# Minibinder variants against an outer membrane protein beta-barrel domain

Target, outer membrane protein beta-barrel domain-containing protein: MKMTVLSLTSAALLVGAGAFAASAQAQQSFQYPQGYVGGDAMFWSLDPDRGSSRDDVGLRLRGGAQFNEYFALEGHLGTGGSDGNVELDHLVGAYAKGIIPIAPEVRLYGLAGFTEVDFDRDRETGFSYGAGAEMDVAPNLSIGADYMRYLDKSAYTFDAASVGLRYRF

Starting minibinder: DDDDDDDGDGDGGDDDIPKLAPKAMPKLVEKVIELIEDDILNASPAEVIAALAAPVVEVALEAREELRARRQ

Backbone model:
Amino acid sequence: MKMTVLSLTSAALLVGAGAFAASAQAQQSFQYPQGYVGGDAMFWSLDPDRGSSRDDVGLRLRGGAQFNEYFALEGHLGTGGSDGNVELDHLVGAYAKGIIPIAPEVRLYGLAGFTEVDFDRDRETGFSYGAGAEMDVAPNLSIGADYMRYLDKSAYTFDAASVGLRYRF
Amino acid sequence: DDDDDDDGDGDGGDDDIPKLAPKAMPKLVEKVIELIEDDILNASPAEVIAALAAPVVEVALEAREELRARRQ
């Protein structure tokens, strides 16, 4: 599988464009696709096989389009935080999202896709996956949390636990 | 005799994430309730999105400060 900076950028742009188009349709107030955006406090951790782990708190933006009750495409943009000589310059990725509605206002979800992470002097890409939950707190507004394994390399892993808000158009 | 909260110096990482992330959710809920009381959800979508950014940033900055204080 090939992963390039240009390919990830294109995928993120397509997910963003989908969210924008879905937002225009969401003003019709009754159907999919539905666009959404969100923001999270992202608690990231870089755990090398050898040496000390590094962690800090950054910010993550999400955007996507939900095409039915069970499926969405979602993109992530993250940045911020440093620990020692490790600085998270940016994180960008695109994911397929599977959704399990467990209550009218509560949904579990899984994510799988690809992510590029730029750590100060190193740019890494890889397959990513995670799971989370969200709960409606008002019309069009949800609070949620998830855990992502963004990179699982032979020498280290990069994970993040995130909490935040999600707004559906 | 386990009365210390291990502040964890030099190891950092996964232990801090589980402790801080659950604490951030109640704080975020409180800030969201304030937004709902201020009638922000009746504003335009752009205004709502801009207003929603503030609580997330505040929670992230508070959590970062707490995490970095543990590193000292």

Every structure and every effect on binding described here was computed, not measured.

## Asp3→His and Ala60→Thr

The first variant changed two distant sites on the starting design. Binder Asp3, in the N-terminal loop, had no lasting contact with the target. Binder Ala60, on helix 2, rested against target Ala41. The pair was predicted to be stabilizing for binding, and both replacements were carried forward. His3 still touched nothing, while Thr60 now sat against target Gly58. The salt bridge from binder Arg71 to target Asp56 was lost. Thr is slightly larger than Ala, which may have helped at this close-fitting spot, but the two changes were not separated.

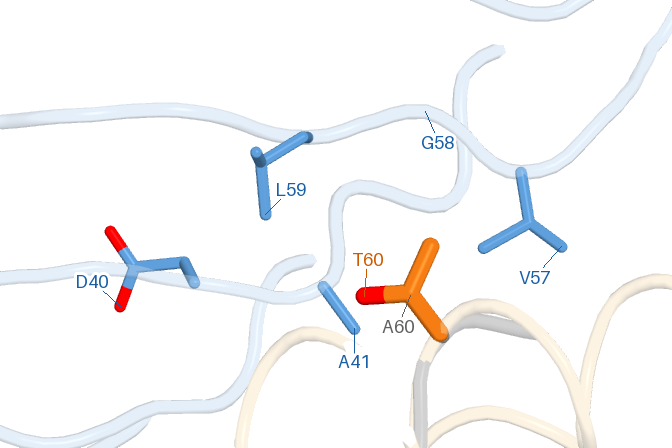
Close-up of Ala60→Thr, with the old side chain in gray, the new one in orange and target residues Asp40, Ala41, Val57, Gly58 and Leu59 in blue. Here and below, any dashes link polar atoms that lie close in one sampled model; the text goes by what most predictions agree on, which may be fewer bonds.

## Val32→Leu and Val59→Leu

Binder Val32, on helix 1, lay against target Leu165. Binder Val59, on helix 2, made only light contact with target Ala41. The variant carrying both replacements was predicted to underperform the parent sequence in binding the target, so neither was kept. The model gave no reliable placement for the complex, and the new contacts could not be read. Both replacements kept the side chains greasy and made them larger, so crowding is a possible cause, though not one the contacts can confirm.

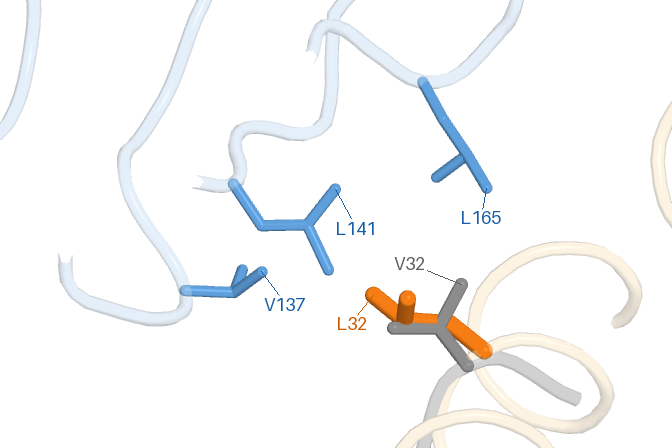
Close-up of Val32→Leu beside target residues Val137, Leu141 and Leu165.

## Leu41→His and Arg68→Lys

Binder Leu41, in the loop between the helices, rested on target Leu141. Binder Arg68, near the end of helix 2, formed a salt bridge with target Asp56. Checked in silico, the two replacements together looked like a severe binder downgrade, and the parent sequence stood. No trustworthy arrangement came out of the model. Lys68 would have kept the positive charge, whereas His41 put a polar ring where a greasy side chain had met a greasy target residue. That makes His41 the likelier problem, but the variant did not isolate it.

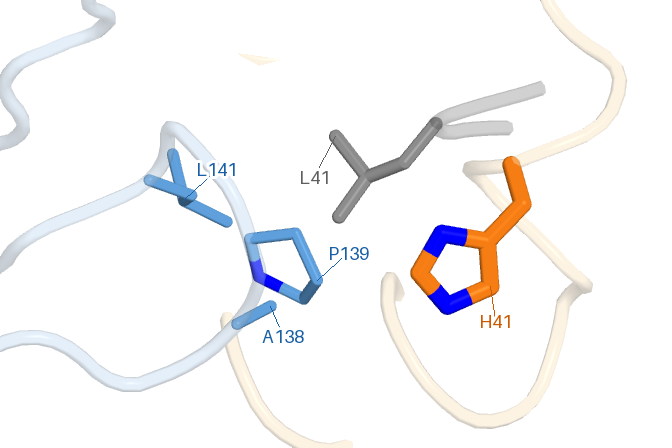
Close-up of Leu41→His beside target residues Ala138, Pro139 and Leu141.

## Leu52→Gln, Ala63→Val and Arg64→Tyr

All three sites lay on helix 2. Binder Leu52 was buried against target Leu141, Leu165 and Tyr167. Binder Ala63 fitted against target Phe43 and Val57, and the side chain of binder Arg64 hydrogen-bonded to the backbone of target Val57. Together the replacements were predicted to be strongly destabilizing for binding, and none was kept. The complex was not confidently placed, so there were no new contacts to compare. Gln52 brought polarity into a greasy pocket, and Tyr64 removed a positive charge near target acids; either could have contributed.

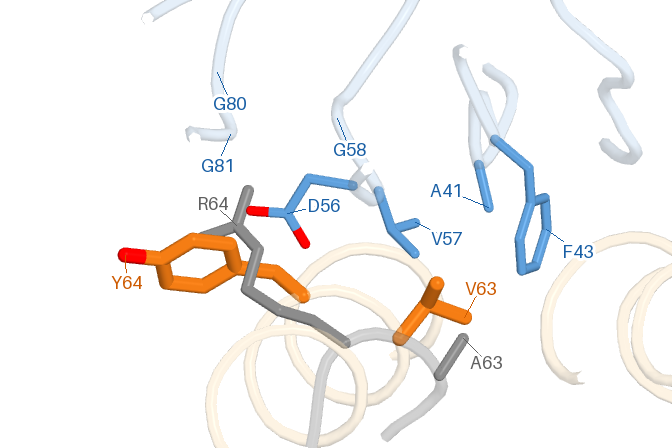
Close-up of Arg64→Tyr and Ala63→Val, with the variant laid onto the earlier design's pose, beside target residues Ala41, Phe43, Asp56, Val57, Gly58, Gly80 and Gly81.

## Leu20→Gly and Val56→Asn

Binder Leu20, on helix 1, covered target Phe43. Binder Val56, on helix 2, nestled against target Gly39, Asp40 and Leu165. The binder carrying both replacements was predicted to fall far behind the parent sequence in binding the target, and it was dropped. Again the model could not settle on a pose. Gly20 had no side chain to offer Phe43, and Asn56 was polar where Val had been greasy. Both losses point the same way, so the damage could not be assigned to one of them.

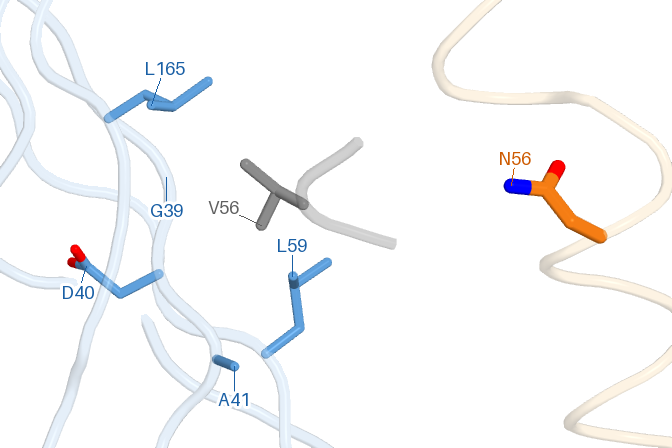
Close-up of Val56→Asn, with the variant laid onto the earlier design's pose, beside target residues Gly39, Asp40, Ala41, Leu59 and Leu165.

## Ile17→Arg, Pro45→Asp and Leu52→Ile

Binder Ile17, on helix 1, lay against target Phe43 and Asp55. Binder Pro45, at the start of helix 2, leaned on target Phe169, and binder Leu52 still filled the space by target Leu141, Leu165 and Tyr167. In silico, this variant looked like a binder upgrade, and all three replacements joined the parent sequence. Arg17 kept its contact with Phe43, hydrogen-bonded to that residue's backbone and formed a salt bridge with target Asp159. Asp45 hydrogen-bonded to target Tyr167 and kept touching Phe169. Ile52 stayed on Leu141 and Leu165 but let go of Tyr167. The added polar contacts probably helped, though the share of each is unknown.

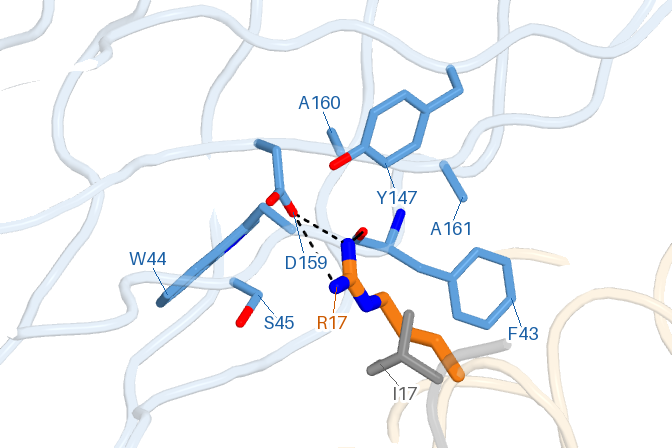
Close-up of Ile17→Arg beside target residues Phe43, Trp44, Ser45, Tyr147, Asp159, Ala160 and Ala161.

## Ala21→Ile, Arg64→Asp and Arg71→Lys

Binder Ala21 lay against target Phe43. Arg64 still held the backbone of target Val57, and Arg71, near the C-terminus, formed salt bridges with target Asp56 and Asp83. This combination was predicted to be destabilizing for binding, and the parent sequence was unchanged. Ile21 reached target Ala161 as well as Phe43. Lys71 kept its bridge to Asp83 and hydrogen-bonded to the backbone of target Asp55, but lost Asp56. Asp64 ended up close to Asp56, and Arg68 lost its salt bridge there too. Repulsion between Asp64 and Asp56 is a reasonable suspect.

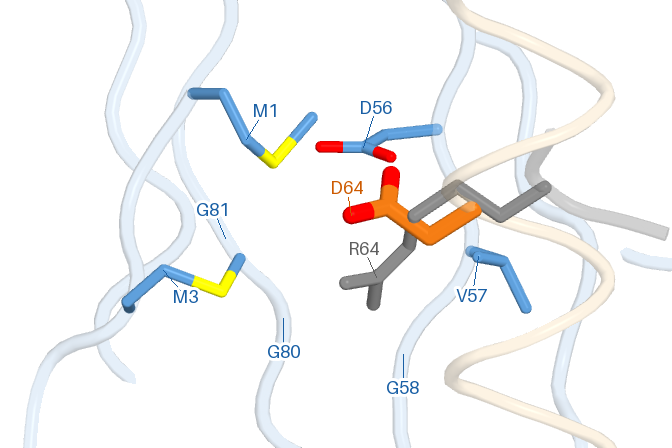
Close-up of Arg64→Asp beside target residues Met1, Met3, Asp56, Val57, Gly58, Gly80 and Gly81.

## Gly13→Ala and Leu28→Tyr

Binder Gly13, early in helix 1, had no steady contact with the target. Binder Leu28, in the middle of that helix, was buried among target Ile143, Val163, Gly164 and Leu165. The variant was predicted to bind far less well than the parent sequence, and neither replacement was kept. Ala13 still touched nothing. The binder moved on the target, leaving Tyr28 against Phe43, and Met25 gave up Ile143 for Phe43, Ala161 and Ser162. Tyr is bulkier than Leu and carries a polar group, so it may not have fitted the old pocket.

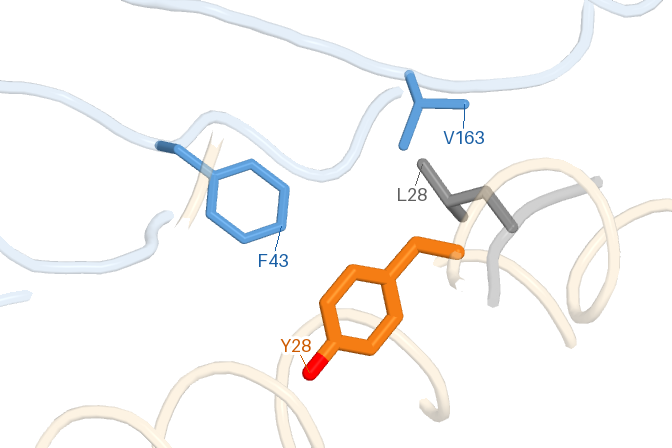
Close-up of Leu28→Tyr, with the old binder laid onto the new pose, beside target residues Phe43 and Val163.

## Ile52→Phe and Ala63→Thr

Binder Ile52 sat on target Leu141 and Leu165, and binder Ala63 on target Phe43 and Val57. Checked in silico, the pair looked like a major binder downgrade, and it was set aside. Phe52 still touched both leucines, but Thr63 kept only Phe43. On helix 1, Val32 lost target Val137 and Ile36 lost target Ala138. Both new side chains were larger than the old ones, which suggests crowding, without showing which was to blame.

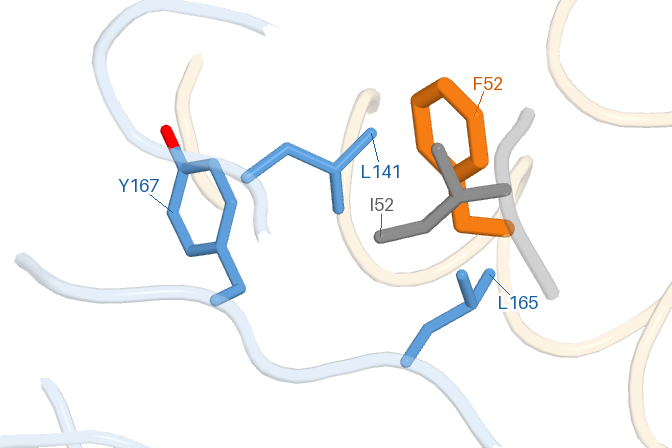
Close-up of Ile52→Phe beside target residues Leu141, Leu165 and Tyr167.

## Arg64→Lys and Leu67→Trp

Arg64 was again the side chain bonded to the backbone of target Val57. Binder Leu67, one position short of Arg68, lay on target Asp56 and Val57. The two replacements were predicted to be destabilizing for binding, and the parent sequence stayed as it was. Trp67 gained a hydrogen bond to target Asp55, yet Lys64 only grazed its surroundings, and Arg68 lost its salt bridge with Asp56. Lys64 was still positive, so charge alone did not seem to be enough at that position. The effect of Trp67 could not be separated.

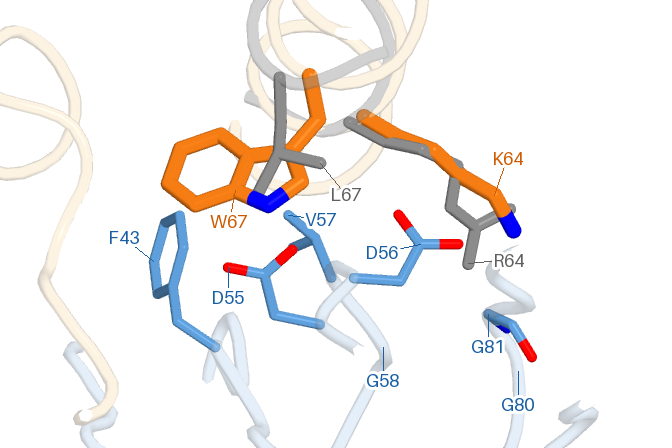
Close-up of Leu67→Trp and Arg64→Lys beside target residues Phe43, Asp55, Asp56, Val57, Gly58, Gly80 and Gly81.

## Val29→Leu and Arg71→Lys

Binder Val29, on helix 1, lightly brushed target Ile143. Arg71 bridged target Asp56 and Asp83. The binder carrying both replacements was predicted to outperform the parent sequence in binding the target, and both were carried forward. Leu29 now rested firmly on Ile143. Lys71 formed salt bridges with target Asp55 and Asp83 and hydrogen-bonded to the backbone of Asp55. The longer greasy side chain at 29 and the retained positive charge at 71 both fit the result.

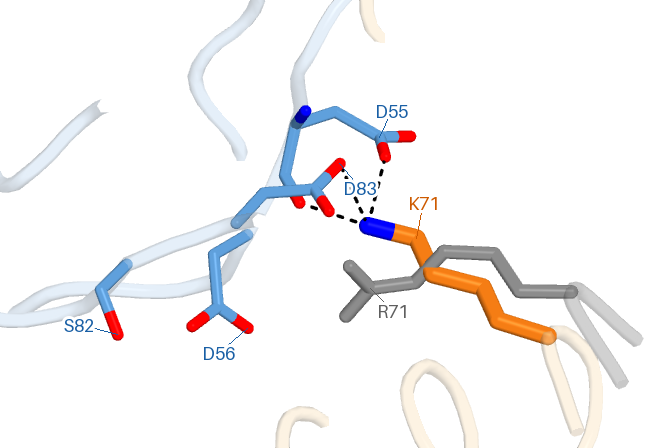
Close-up of Arg71→Lys beside target residues Asp55, Asp56, Ser82 and Asp83.

## Leu20→Val and Met25→Phe

In the parent sequence, Leu20 touched target Phe43, Ala161, Ser162 and Val163, while Met25 lay on target Ile143 and Val163. In silico, the variant looked like a binder upgrade, and both replacements were kept. Val20 held on to Phe43 alone, and Phe25 kept both of Met25's partners. Nearby, Pro18 came to rest on Phe43, and Lys19 formed a salt bridge with target Asp55. A greasy aromatic ring suits the greasy patch around position 25, but the gain may equally have come from the resettled helix.

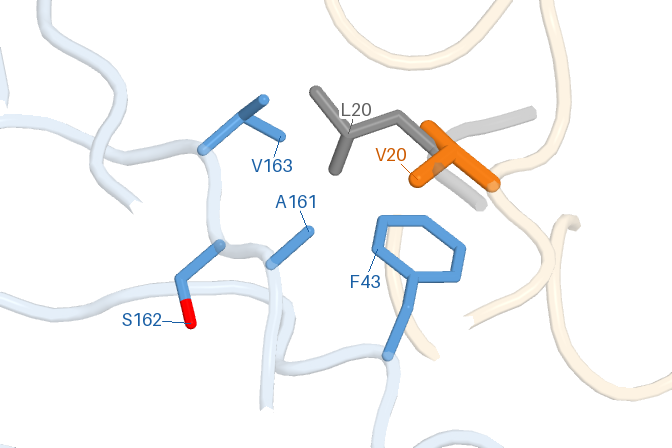
Close-up of Leu20→Val beside target residues Phe43, Ala161, Ser162 and Val163.

## Asp16→Thr and Ile52→Leu

Binder Asp16, near the start of helix 1, lay against target Asp47. Ile52 was in its usual place on target Leu141 and Leu165. The change was predicted to be neutral for binding, and the parent sequence was retained. Thr16 made only faint contact with target Ser45, Asp47 and Ser53, while Leu52 regained Tyr167. Leu and Ile are similar in size and greasiness, which may be why the swap made little difference.

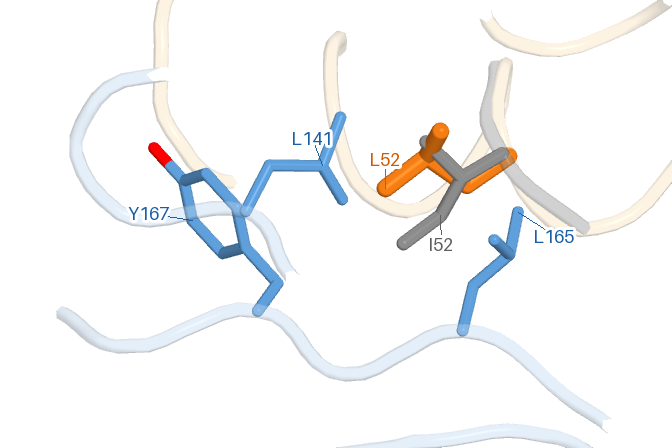
Close-up of Ile52→Leu beside target residues Leu141, Leu165 and Tyr167.

## Leu28→Gln and Val56→Asn

Leu28 was still buried among target Ile143, Val163, Gly164 and Leu165, and Val56 against Gly39, Asp40 and Leu165. The binder carrying both replacements was predicted to do far worse than the parent sequence in binding the target, and it was discarded. No dependable pose emerged. Both replacements put polar side chains into greasy surroundings, the probable cause, though their effects remained tangled.

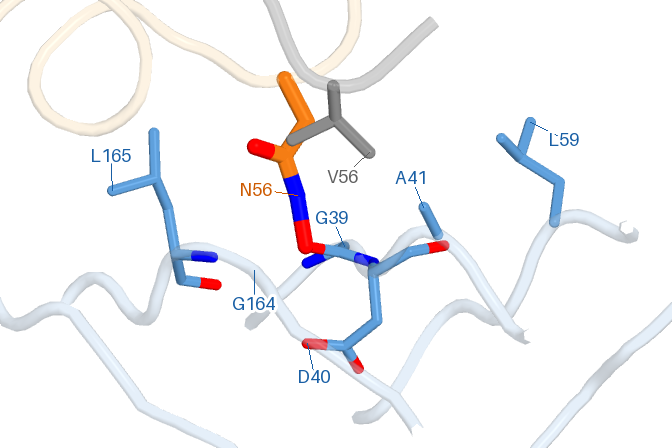
Close-up of Val56→Asn beside target residues Gly39, Asp40, Ala41, Leu59, Gly164 and Leu165.

## Pro18→Met and Ile40→Lys

Binder Pro18 touched target Phe43, Ser45, Tyr147, Asp159 and Ala160. Binder Ile40, in the loop, touched nothing steadily. Checked in silico, the pair looked like a binder upgrade, and both replacements entered the parent sequence. Neither Met18 nor Lys40 made a lasting contact, and Lys19 lost its salt bridge with Asp55. Arg17 regained its contact with Phe43 and the hydrogen bond to that residue's backbone, but Asp14 came near target Asp47, a like charge. The contacts do not clearly explain the gain.

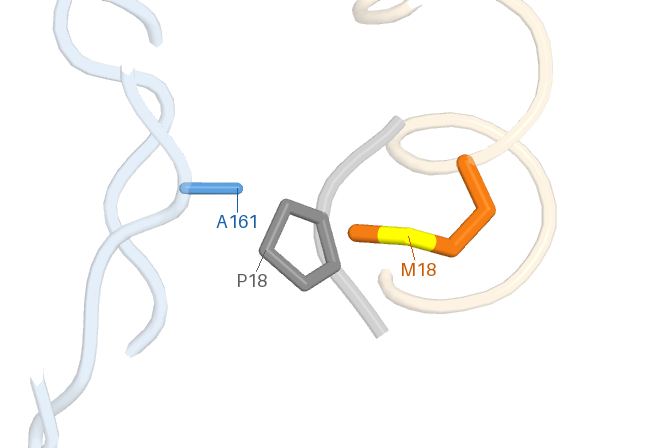
Close-up of Pro18→Met, with the old binder laid onto the new pose, beside target residue Ala161.

## Gly10→Asn and Glu34→Ala

Binder Gly10, in the N-terminal loop, skimmed target Ser52, and binder Glu34, on helix 1, had no steady contact. The variant was predicted to be neutral for binding, and the parent sequence was left alone. Neither new side chain met the target, though Ile36 regained Ala138. Changes so far from the main contacts would be expected to matter little.

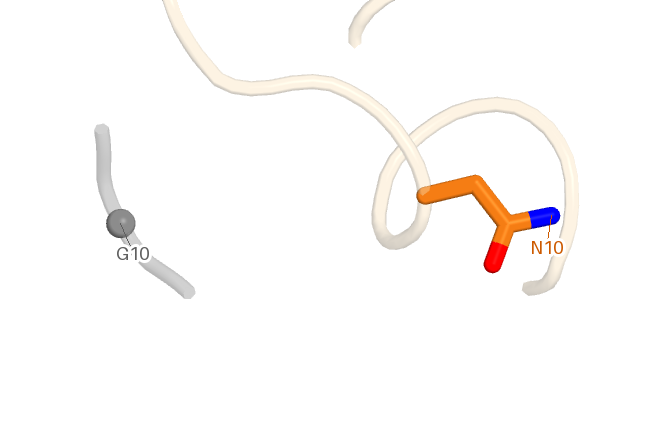
Close-up of Gly10→Asn, with the old binder laid onto the new pose and no target residue near enough to be drawn.

## Final design

The best design overall was the one that took in Pro18→Met and Ile40→Lys on top of the earlier kept replacements. It was predicted to bind far better than the starting minibinder, with a confidently modelled interface.

Final minibinder: DDHDDDDGDGDGGDDDRMKVAPKAFPKLLEKVIELIEDDKLNASDAEVIAAIAAPVVEVTLEAREELRARKQ

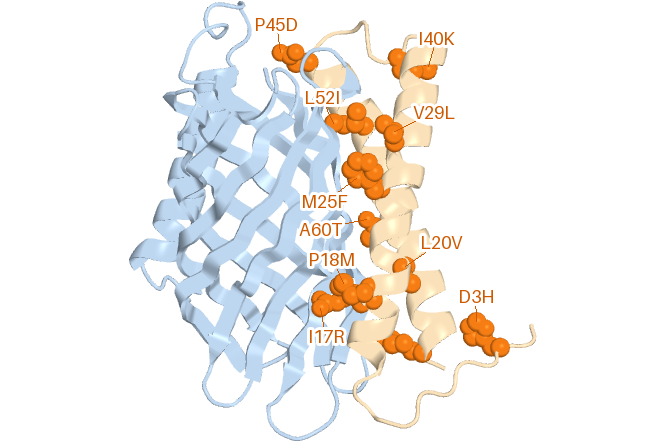
The whole final complex, with the target in pale blue, the binder in pale orange and the side chains that differ from the start as orange spheres.

## What this target wants from a binder

The predictions favor a greasy core flanked by positive charge. On helix 1, position 28 appeared to need Leu: Tyr and Gln both came with large predicted losses, each alongside another change. Position 25 accepted Phe and position 29 Leu. Position 20 accepted Val, while Gly there was part of a failed pair. On helix 2, position 56 favored Val, since Asn accompanied a large loss both times. Position 52 favored Ile or Leu over Gln or Phe, and position 63 favored small Ala over Val or Thr. In the loop, Leu41 looked worth keeping.

Around target Asp55, Asp56 and Asp83, the predictions favored positive side chains. Arg64 was the best choice seen, as Tyr, Asp and Lys all came in weaker variants. Lys71 served well in one variant but also appeared in a losing one, so its neighbors mattered. Arg17, facing target Asp159, and Asp45, beside target Tyr167, arrived together in a gain and remain unseparated.

The things to avoid are polar groups in the core, oversized side chains at tight positions and negative charge beside the target's acids. Most variants mixed changes, so these are leanings rather than rules, and whether any of these designs truly binds is unknown.